# Mutations in a minibinder against a DUF1330 protein

The target was a DUF1330 domain-containing protein from Candidatus Pelagibacter sp.

Target sequence: MTKGYMVADLHVRDKEGLEKFRKMAKPILEEYGGKALVRTPNAEAREGKKTGVVVVIEFESMDQARKCYELEAYQVAKAVRDKACDTDLFLAEGV

Starting binder sequence: NFKIKFIKDDDNMIILGYGNSKKVSEFRVWIFYEDKSVVIRLERIGGKLHIVLKLIDENDNVSIPFIIEVDEEDIEEGIEEAIEKAKKIIKQ

Predicted starting complex, target first:
């Protein structure tokens, strides 16, 4: 079964709000098997526009990634994040 | 045999329920307060149903301060008790 990935680029306006989101989201992501592979404000922009905080989280499957994202608890955490960040977030199946 | 779906912010505390008692492995209650969280879940341990309270403290340390065996007919009352314990524990 292929892995599922949550991939995001967070342009942070409020660092305290982002930290509040992280503390809410971390236990939710872990309950659904999410493993943070990348979380860095210092991604090397080679092509395209400057990135913010780059996040890659691996799940055992796309189904697990979808279930986690669609949880009401995750959506409450997302609302906290959205007040603090402009976010591009994608769910993508691995190879 | 019930669905719990509620959002409440008493004293800056958020409580969210998910799932129903027929799908034990999917049942969760999430409690968030300041920099801490609690997850309440149903698990079968040795064939018997348990309510497990998992605390994540402000330093991301995980513990299980409360676990109780329940009969299926007592699940709702047990969950209410676990939520009340979680409210006290998370404020400590």
């Amino acid at each position: 079964m292929t892995k599922g990935y949550m991939v995001a680029d967070l342009h942070v306006r409020d660092k305290e709000g982002l930290e509040k989101f992280r503390k809410m989201a971390k236990p939710i992501l872990e309950e659904y098997g999410g493993k943070a592979l990348v979380r860095t404000p210092n991604a090397e922009a080679r092509e395209g526009k400057k990135t913010g905080v780059v996040v890659v989280i691996e799940f055992e499957s796309m189904d697990q990634a979808r279930k986690c994202y669609e949880l009401e608890a995750y959506q409450v955490a997302k609302a906290v994040r959205d007040k603090a960040c402009d976010t591009d977030l994608f769910l993508a199946e691995g190879v | 045999n019930f669905k719990i779906k509620f959002i409440k912010d008493d004293d800056n505390m958020i409580i969210l329920g998910y799932g129903n008692s027929k799908k034990v492995s999917e049942f969760r209650v999430w409690i968030f307060y300041e920099d801490k969280s609690v997850v309440i879940r149903l698990e079968r341990i040795g064939g018997k149903l348990h309510i497990v309270l998992k605390l994540i403290d402000e330093n991301d340390n995980v513990s299980i301060p409360f676990i109780i065996e329940v009969d299926e007919e007592d699940i709702e009352e047990g969950i209410e008790e676990a939520i009340e314990k979680a409210k006290k524990i998370i404020k400590q």

Every structure and every effect on binding described here was predicted by computation, and none was measured.

## W30L

W30L, in the binder's third strand, was predicted to destabilize the complex severely. The tryptophan had rested against target P27, I28, E31 and A73, whereas the leucine variant could not be placed reliably on the target. Leucine is hydrophobic but lacks a broad, flat ring, which this surface may have required. The starting sequence remained the working design.

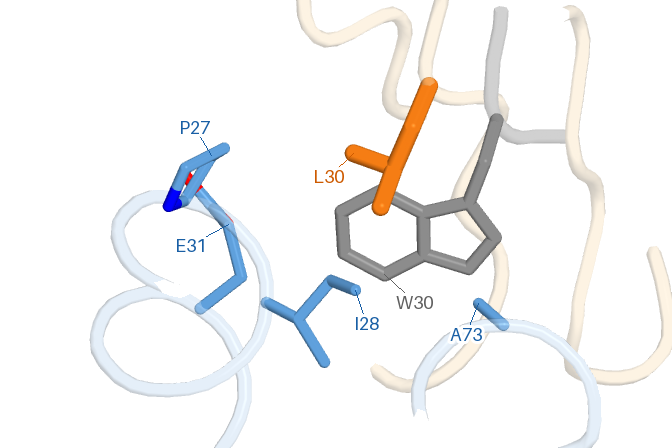
W30L is shown with the old side chain in gray, the new one in orange, and target P27, I28, E31 and A73 in blue. Dashes in these pictures mark polar contacts in a single prediction; only those that persist from model to model count as bonds in the text.

## W30F

With W30F, predicted binding was much stronger. Phenylalanine kept the contacts with target I28, E31 and A73 and exchanged P27 for L71. Binder Y18 also gained packing against target E72 and a hydrogen bond to the A73 backbone. The smaller ring probably preserved a nonpolar aromatic face while letting its neighbors settle more closely. This variant became the working design.

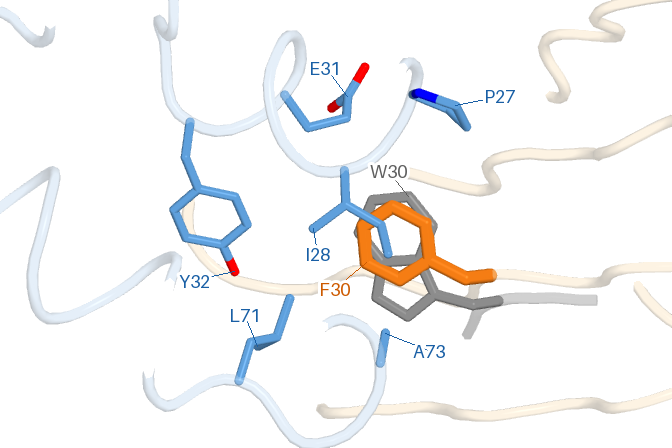
W30F is shown among target P27, I28, E31, Y32, L71 and A73.

## R28N+F32S

The third-strand pair R28N+F32S was predicted to diminish binding greatly and was discarded. Binder R28 had formed a salt bridge with target E31, but asparagine only grazed E31 and Y32. Binder F32 had covered target M24 and I28, whereas serine lay against K23 and hydrogen-bonded to its backbone, and the binder shifted. The loss of either the charge pair or the hydrophobic cover could have been responsible.

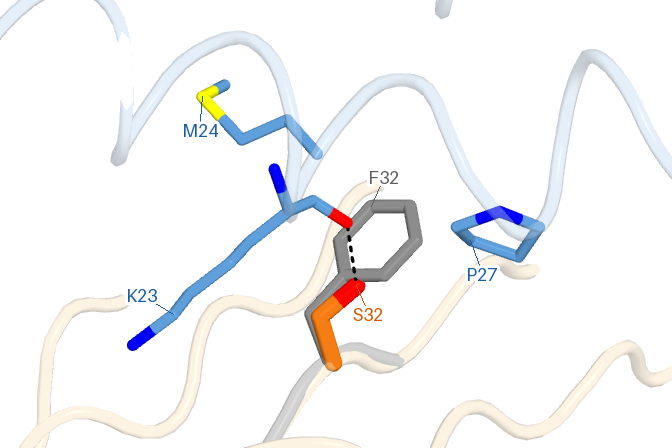
F32S appears with target K23, M24 and P27, with the old binder laid onto the new pose.

## Y18E+N20D

Y18E+N20D, in the second strand, was predicted to stabilize the complex. Glutamate retained tyrosine's contact with target L71 and its hydrogen bond to the E72 backbone, but lost the bond to A73. Binder position 20 made no lasting contact before or after. These contacts did not explain the gain, and neither mutation could be credited alone. Both joined W30F in the working design.

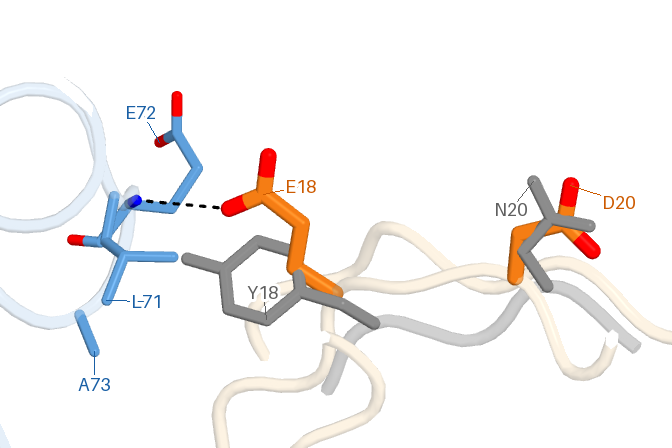
Y18E+N20D is shown with target L71, E72 and A73.

## E18Q+F30M

Predicted binding was far weaker with E18Q+F30M, which was not kept. Binder E18 had engaged target L71 and E72, and F30 had lain against target I28, E31 and A73, but the variant had no dependable binding pose. Replacing the ring with flexible methionine was a plausible cause, given the leucine result, although neutralizing position 18 may have contributed.

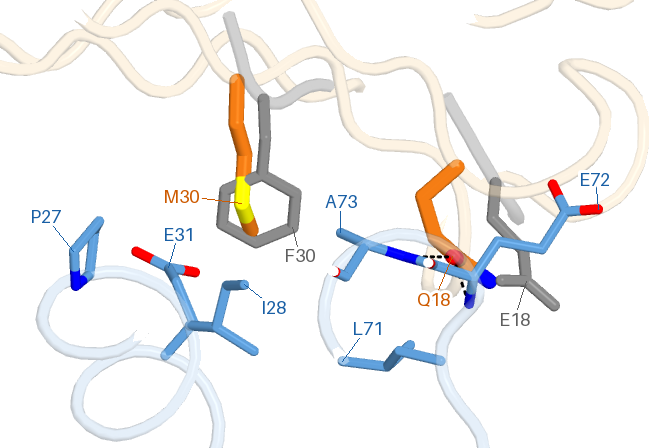
E18Q+F30M appears with target P27, I28, E31, L71, E72 and A73.

## E18L+F32Y

E18L+F32Y was predicted to destabilize the complex greatly, leaving the working design unchanged. Leucine still touched target L71 but could not supply the side-chain hydrogen bond to the E72 backbone. Tyrosine kept the packing against target M24 and I28 and added a bond to the M24 backbone, while binder E26 lost its salt bridge to target K67. The new bond apparently did not offset the lost polar contacts or the possible cost of burying a hydroxyl.

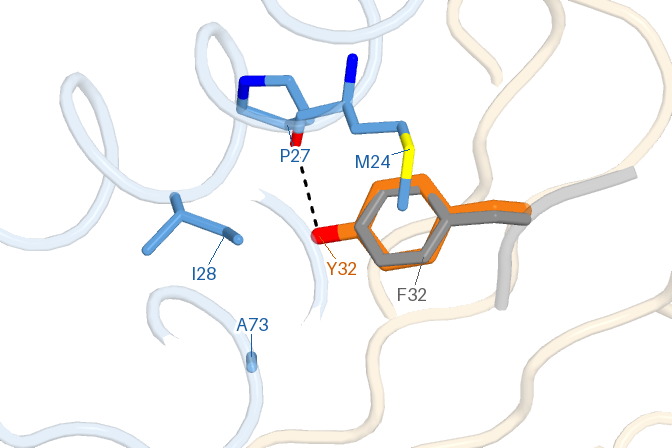
F32Y is shown beside target M24, P27, I28 and A73.

## V39S

In the fourth strand, V39S weakened predicted binding, so valine stayed. It had packed against target E31, to which serine made a hydrogen bond instead. Other contacts appeared, including a salt bridge from binder K54 to target E30, without making up the difference. Nonpolar packing against the glutamate may have been worth more than a hydrogen bond that competed with water.

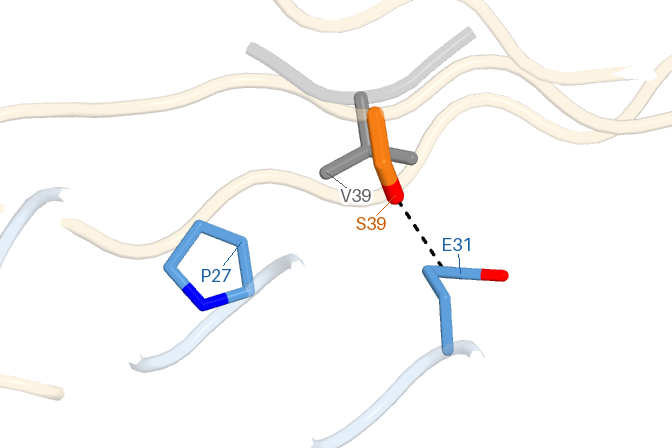
V39S is shown next to target P27 and E31.

## F30I

A large loss of binding was predicted for F30I, and it was dropped. Phenylalanine had spanned target I28, E31 and A73, but with isoleucine no reliable arrangement of the complex emerged. Like leucine, this branched side chain suggested that hydrophobicity alone could not stand in for a flat ring.

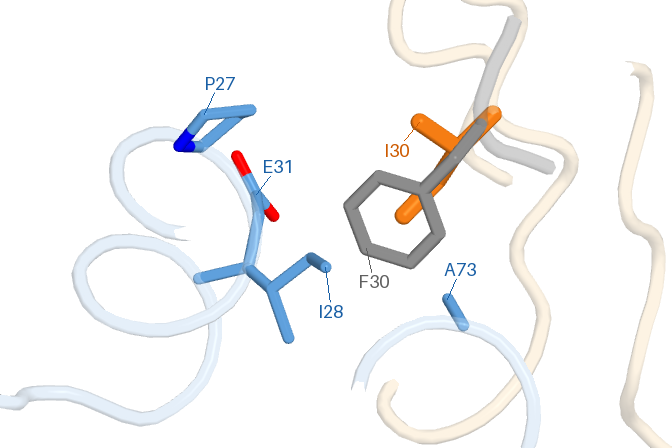
F30I appears with target P27, I28, E31 and A73.

## F32A+K54S

F32A+K54S was predicted to diminish binding sharply and was set aside. Alanine touched target K23 in place of M24 and I28, and serine in the fifth strand gave up lysine's salt bridge to target E31. The binder shifted, bringing its I14 and L16 onto target M24. Both variants with a small residue at position 32 had thus moved, suggesting that the ring held the binder in register, although each carried a second mutation.

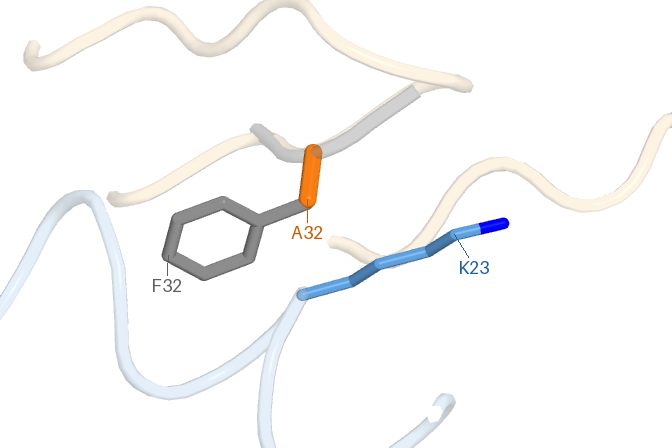
F32A is shown near target K23, with the old binder laid onto the new pose.

## Y33M+D60G

Predicted binding was weaker for Y33M+D60G, and neither mutation was retained. Binder position 33 had no persistent target contact with either side chain. D60, in the sixth strand, had paired with target R22 and leaned on K26, whereas glycine merely brushed K26. Removing a carboxylate from this basic patch seemed the likelier cause, though either mutation might also have affected the binder's fold.

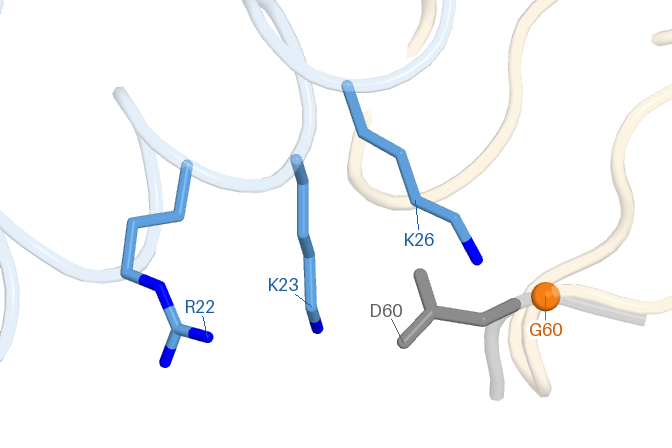
D60G is shown with target R22, K23 and K26.

## I14S+K54G

I14S+K54G was predicted to destabilize the complex heavily and was not adopted. In the second strand, binder I14 had touched target V76, while K54 had formed its salt bridge with target E31. Neither replacement held a steady contact. This second setback involving K54 was consistent with a useful charge pair, but lost packing and glycine's tendency to loosen a strand were also possible explanations.

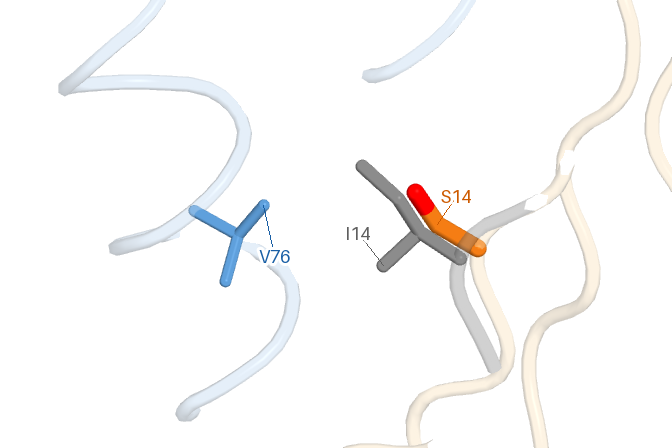
I14S is shown beside target V76.

## L16M+R28Y

The combination L16M+R28Y diminished predicted binding and was left behind. Methionine in the second strand kept leucine's contacts with target A73 and V76 but not E72. Tyrosine traded arginine's salt bridge with target E31 for packing against Y32 and L71. Binder E18 also lost its hydrogen bond to the target E72 backbone, so a poorer fit around that residue may have mattered.

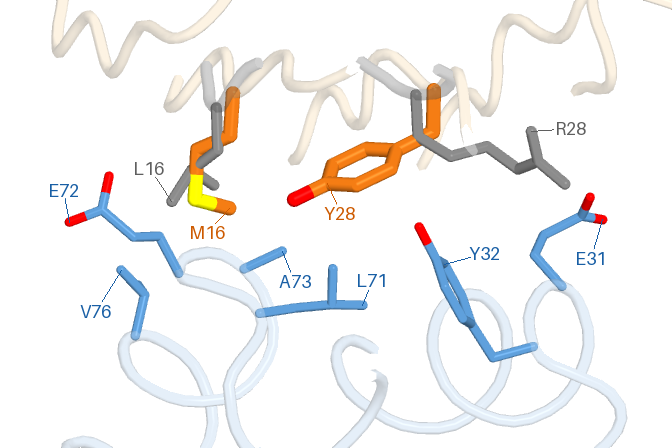
L16M+R28Y appears among target E31, Y32, L71, E72, A73 and V76.

## I7R+R28Q

I7R+R28Q was predicted to boost binding. Glutamine gave up the salt bridge to target E31 but packed against Y32 and hydrogen-bonded to it. In the first strand, arginine only skimmed target E72 and V76, as isoleucine had, while binder K5 gained a salt bridge to E72. Target E31 still had binder R41 and K54 as partners, which perhaps made R28 dispensable. The mutations' separate effects were unknown, and both entered the working design.

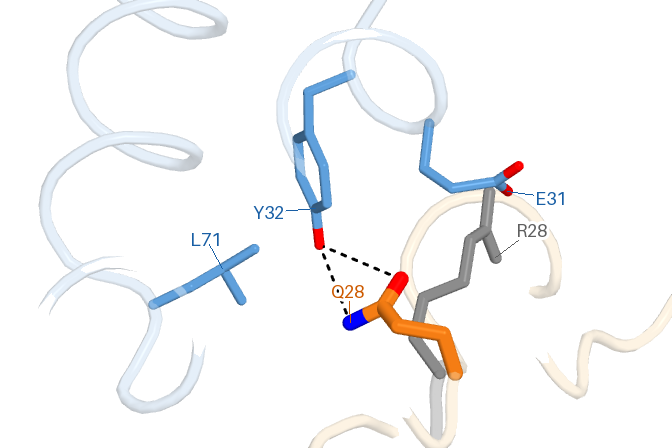
R28Q is shown with target E31, Y32 and L71.

## L16G+R41E

With L16G+R41E, predicted binding was much weaker, and the working design stood. Binder L16 had covered target E72, A73 and V76, and R41 in the fourth strand had paired with target E31. The variant found no trustworthy pose. Glycine removed the packing side chain and glutamate reversed the charge facing E31, and either change might have sufficed.

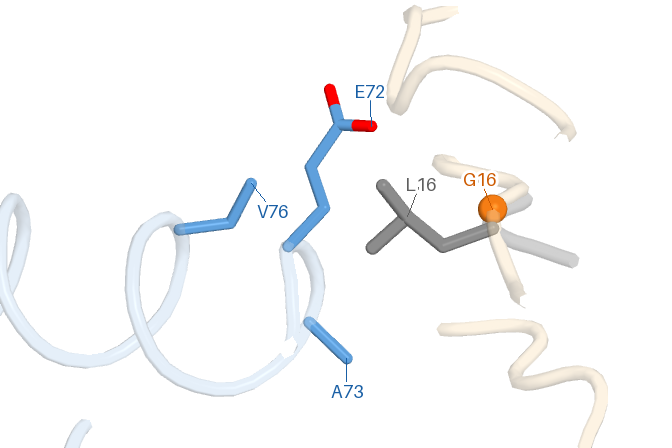
L16G appears with target E72, A73 and V76, with the variant laid onto the earlier design's pose.

## F30H+E58L

F30H+E58L was predicted to destabilize the complex strongly and was discarded. Histidine reached target I28 and A73 but no longer E31, and binder F32 lost contact with target I28. At loop position 58, packing against target K23 replaced a backbone hydrogen bond to it. Histidine's ring may have been too small and polar, although the loop mutation could have shared the blame.

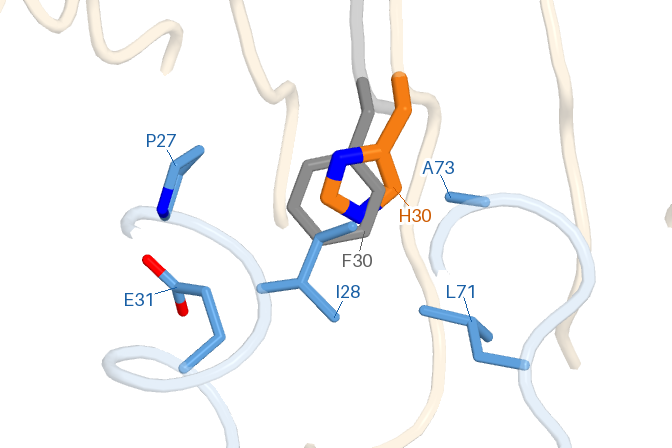
F30H is shown among target P27, I28, E31, L71 and A73.

## E58D

E58D left predicted binding essentially unchanged and was not carried forward. Aspartate preserved both the negative charge and the backbone hydrogen bond with target K23, suggesting that side-chain length mattered little here. The salt bridge between binder K5 and target E72 disappeared without an evident penalty.

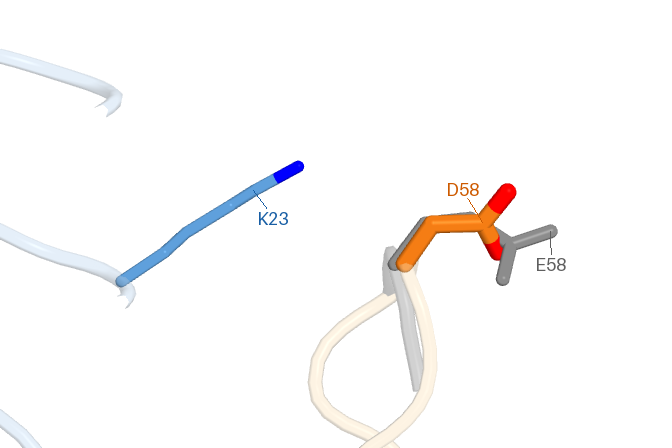
E58D is shown next to target K23.

## I14L+L16W

Predicted binding fell steeply with I14L+L16W, and the pair was rejected. Position 14 remained marginal, lightly touching target M24 as well as V76. Tryptophan kept the contacts with target E72, A73 and V76 and added M24. However, binder F32 left target I28, and binder E18 lost its bond to the E72 backbone. The bulky indole may have gained its contact by displacing more valuable ones.

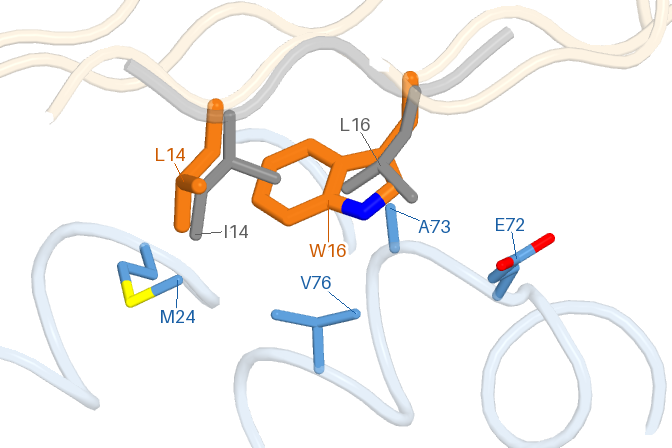
I14L+L16W appears with target M24, E72, A73 and V76.

## F30K

F30K was predicted to diminish binding drastically, so phenylalanine was retained. Its ring had sat against target I28, E31 and A73, whereas the lysine variant could not be positioned with confidence. Although lysine could in principle pair with E31, a flexible, charged chain probably suited the nonpolar surface of I28 and A73 poorly.

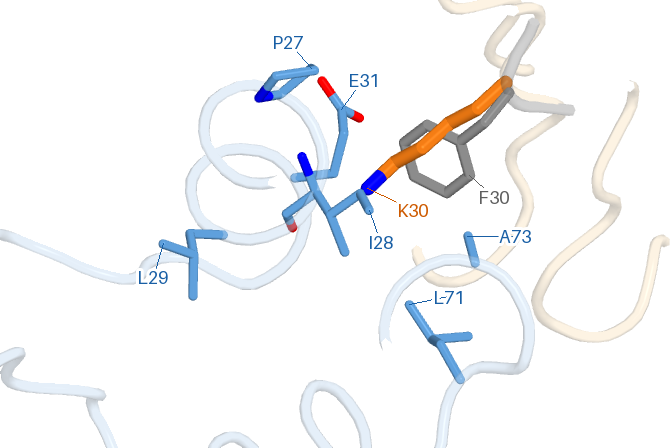
F30K appears with target P27, I28, L29, E31, L71 and A73, with the variant laid onto the earlier design's pose.

## The resulting design

The best design was I7R+Y18E+N20D+R28Q+W30F. Its interface was modelled with confidence, and its predicted binding was much stronger than that of the starting binder.

Final binder sequence: NFKIKFRKDDDNMIILGEGDSKKVSEFQVFIFYEDKSVVIRLERIGGKLHIVLKLIDENDNVSIPFIIEVDEEDIEEGIEEAIEKAKKIIKQ

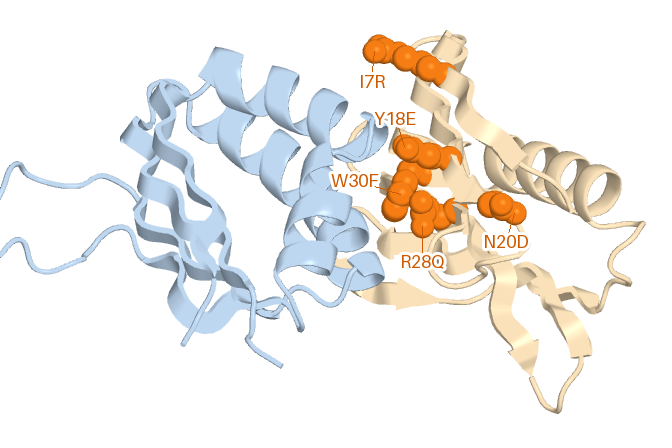
The whole final complex is shown with the target in pale blue, the binder in pale orange, and side chains that differ from the start as orange spheres.

## What the predictions favored

The predictions favored two phenylalanines on the binder's third strand, F30 against target I28, E31 and A73, and F32 against target M24 and I28. Position 30 gave the clearest evidence, since phenylalanine far surpassed tryptophan, and leucine, isoleucine and lysine each fared very poorly. Support for F32, and for a medium-sized hydrophobic residue such as L16 over target A73 and V76, came only from paired mutations.

Around this core, the favored design met target E31 with nonpolar V39 and positive R41 and K54, and target R22 with negative D60. It also offered hydrogen bonds from Q28 to target Y32 and from E18 to the target E72 backbone, while position 58 accepted either acidic residue.

The predictions argued against losing the nonpolar ring at position 30. Less directly, they disfavored shrinking position 32, placing glycine or tryptophan at position 16, and removing the charges at positions 41, 54 and 60. An added hydrogen bond or a larger side chain did not improve predicted binding when established core packing was lost along with it.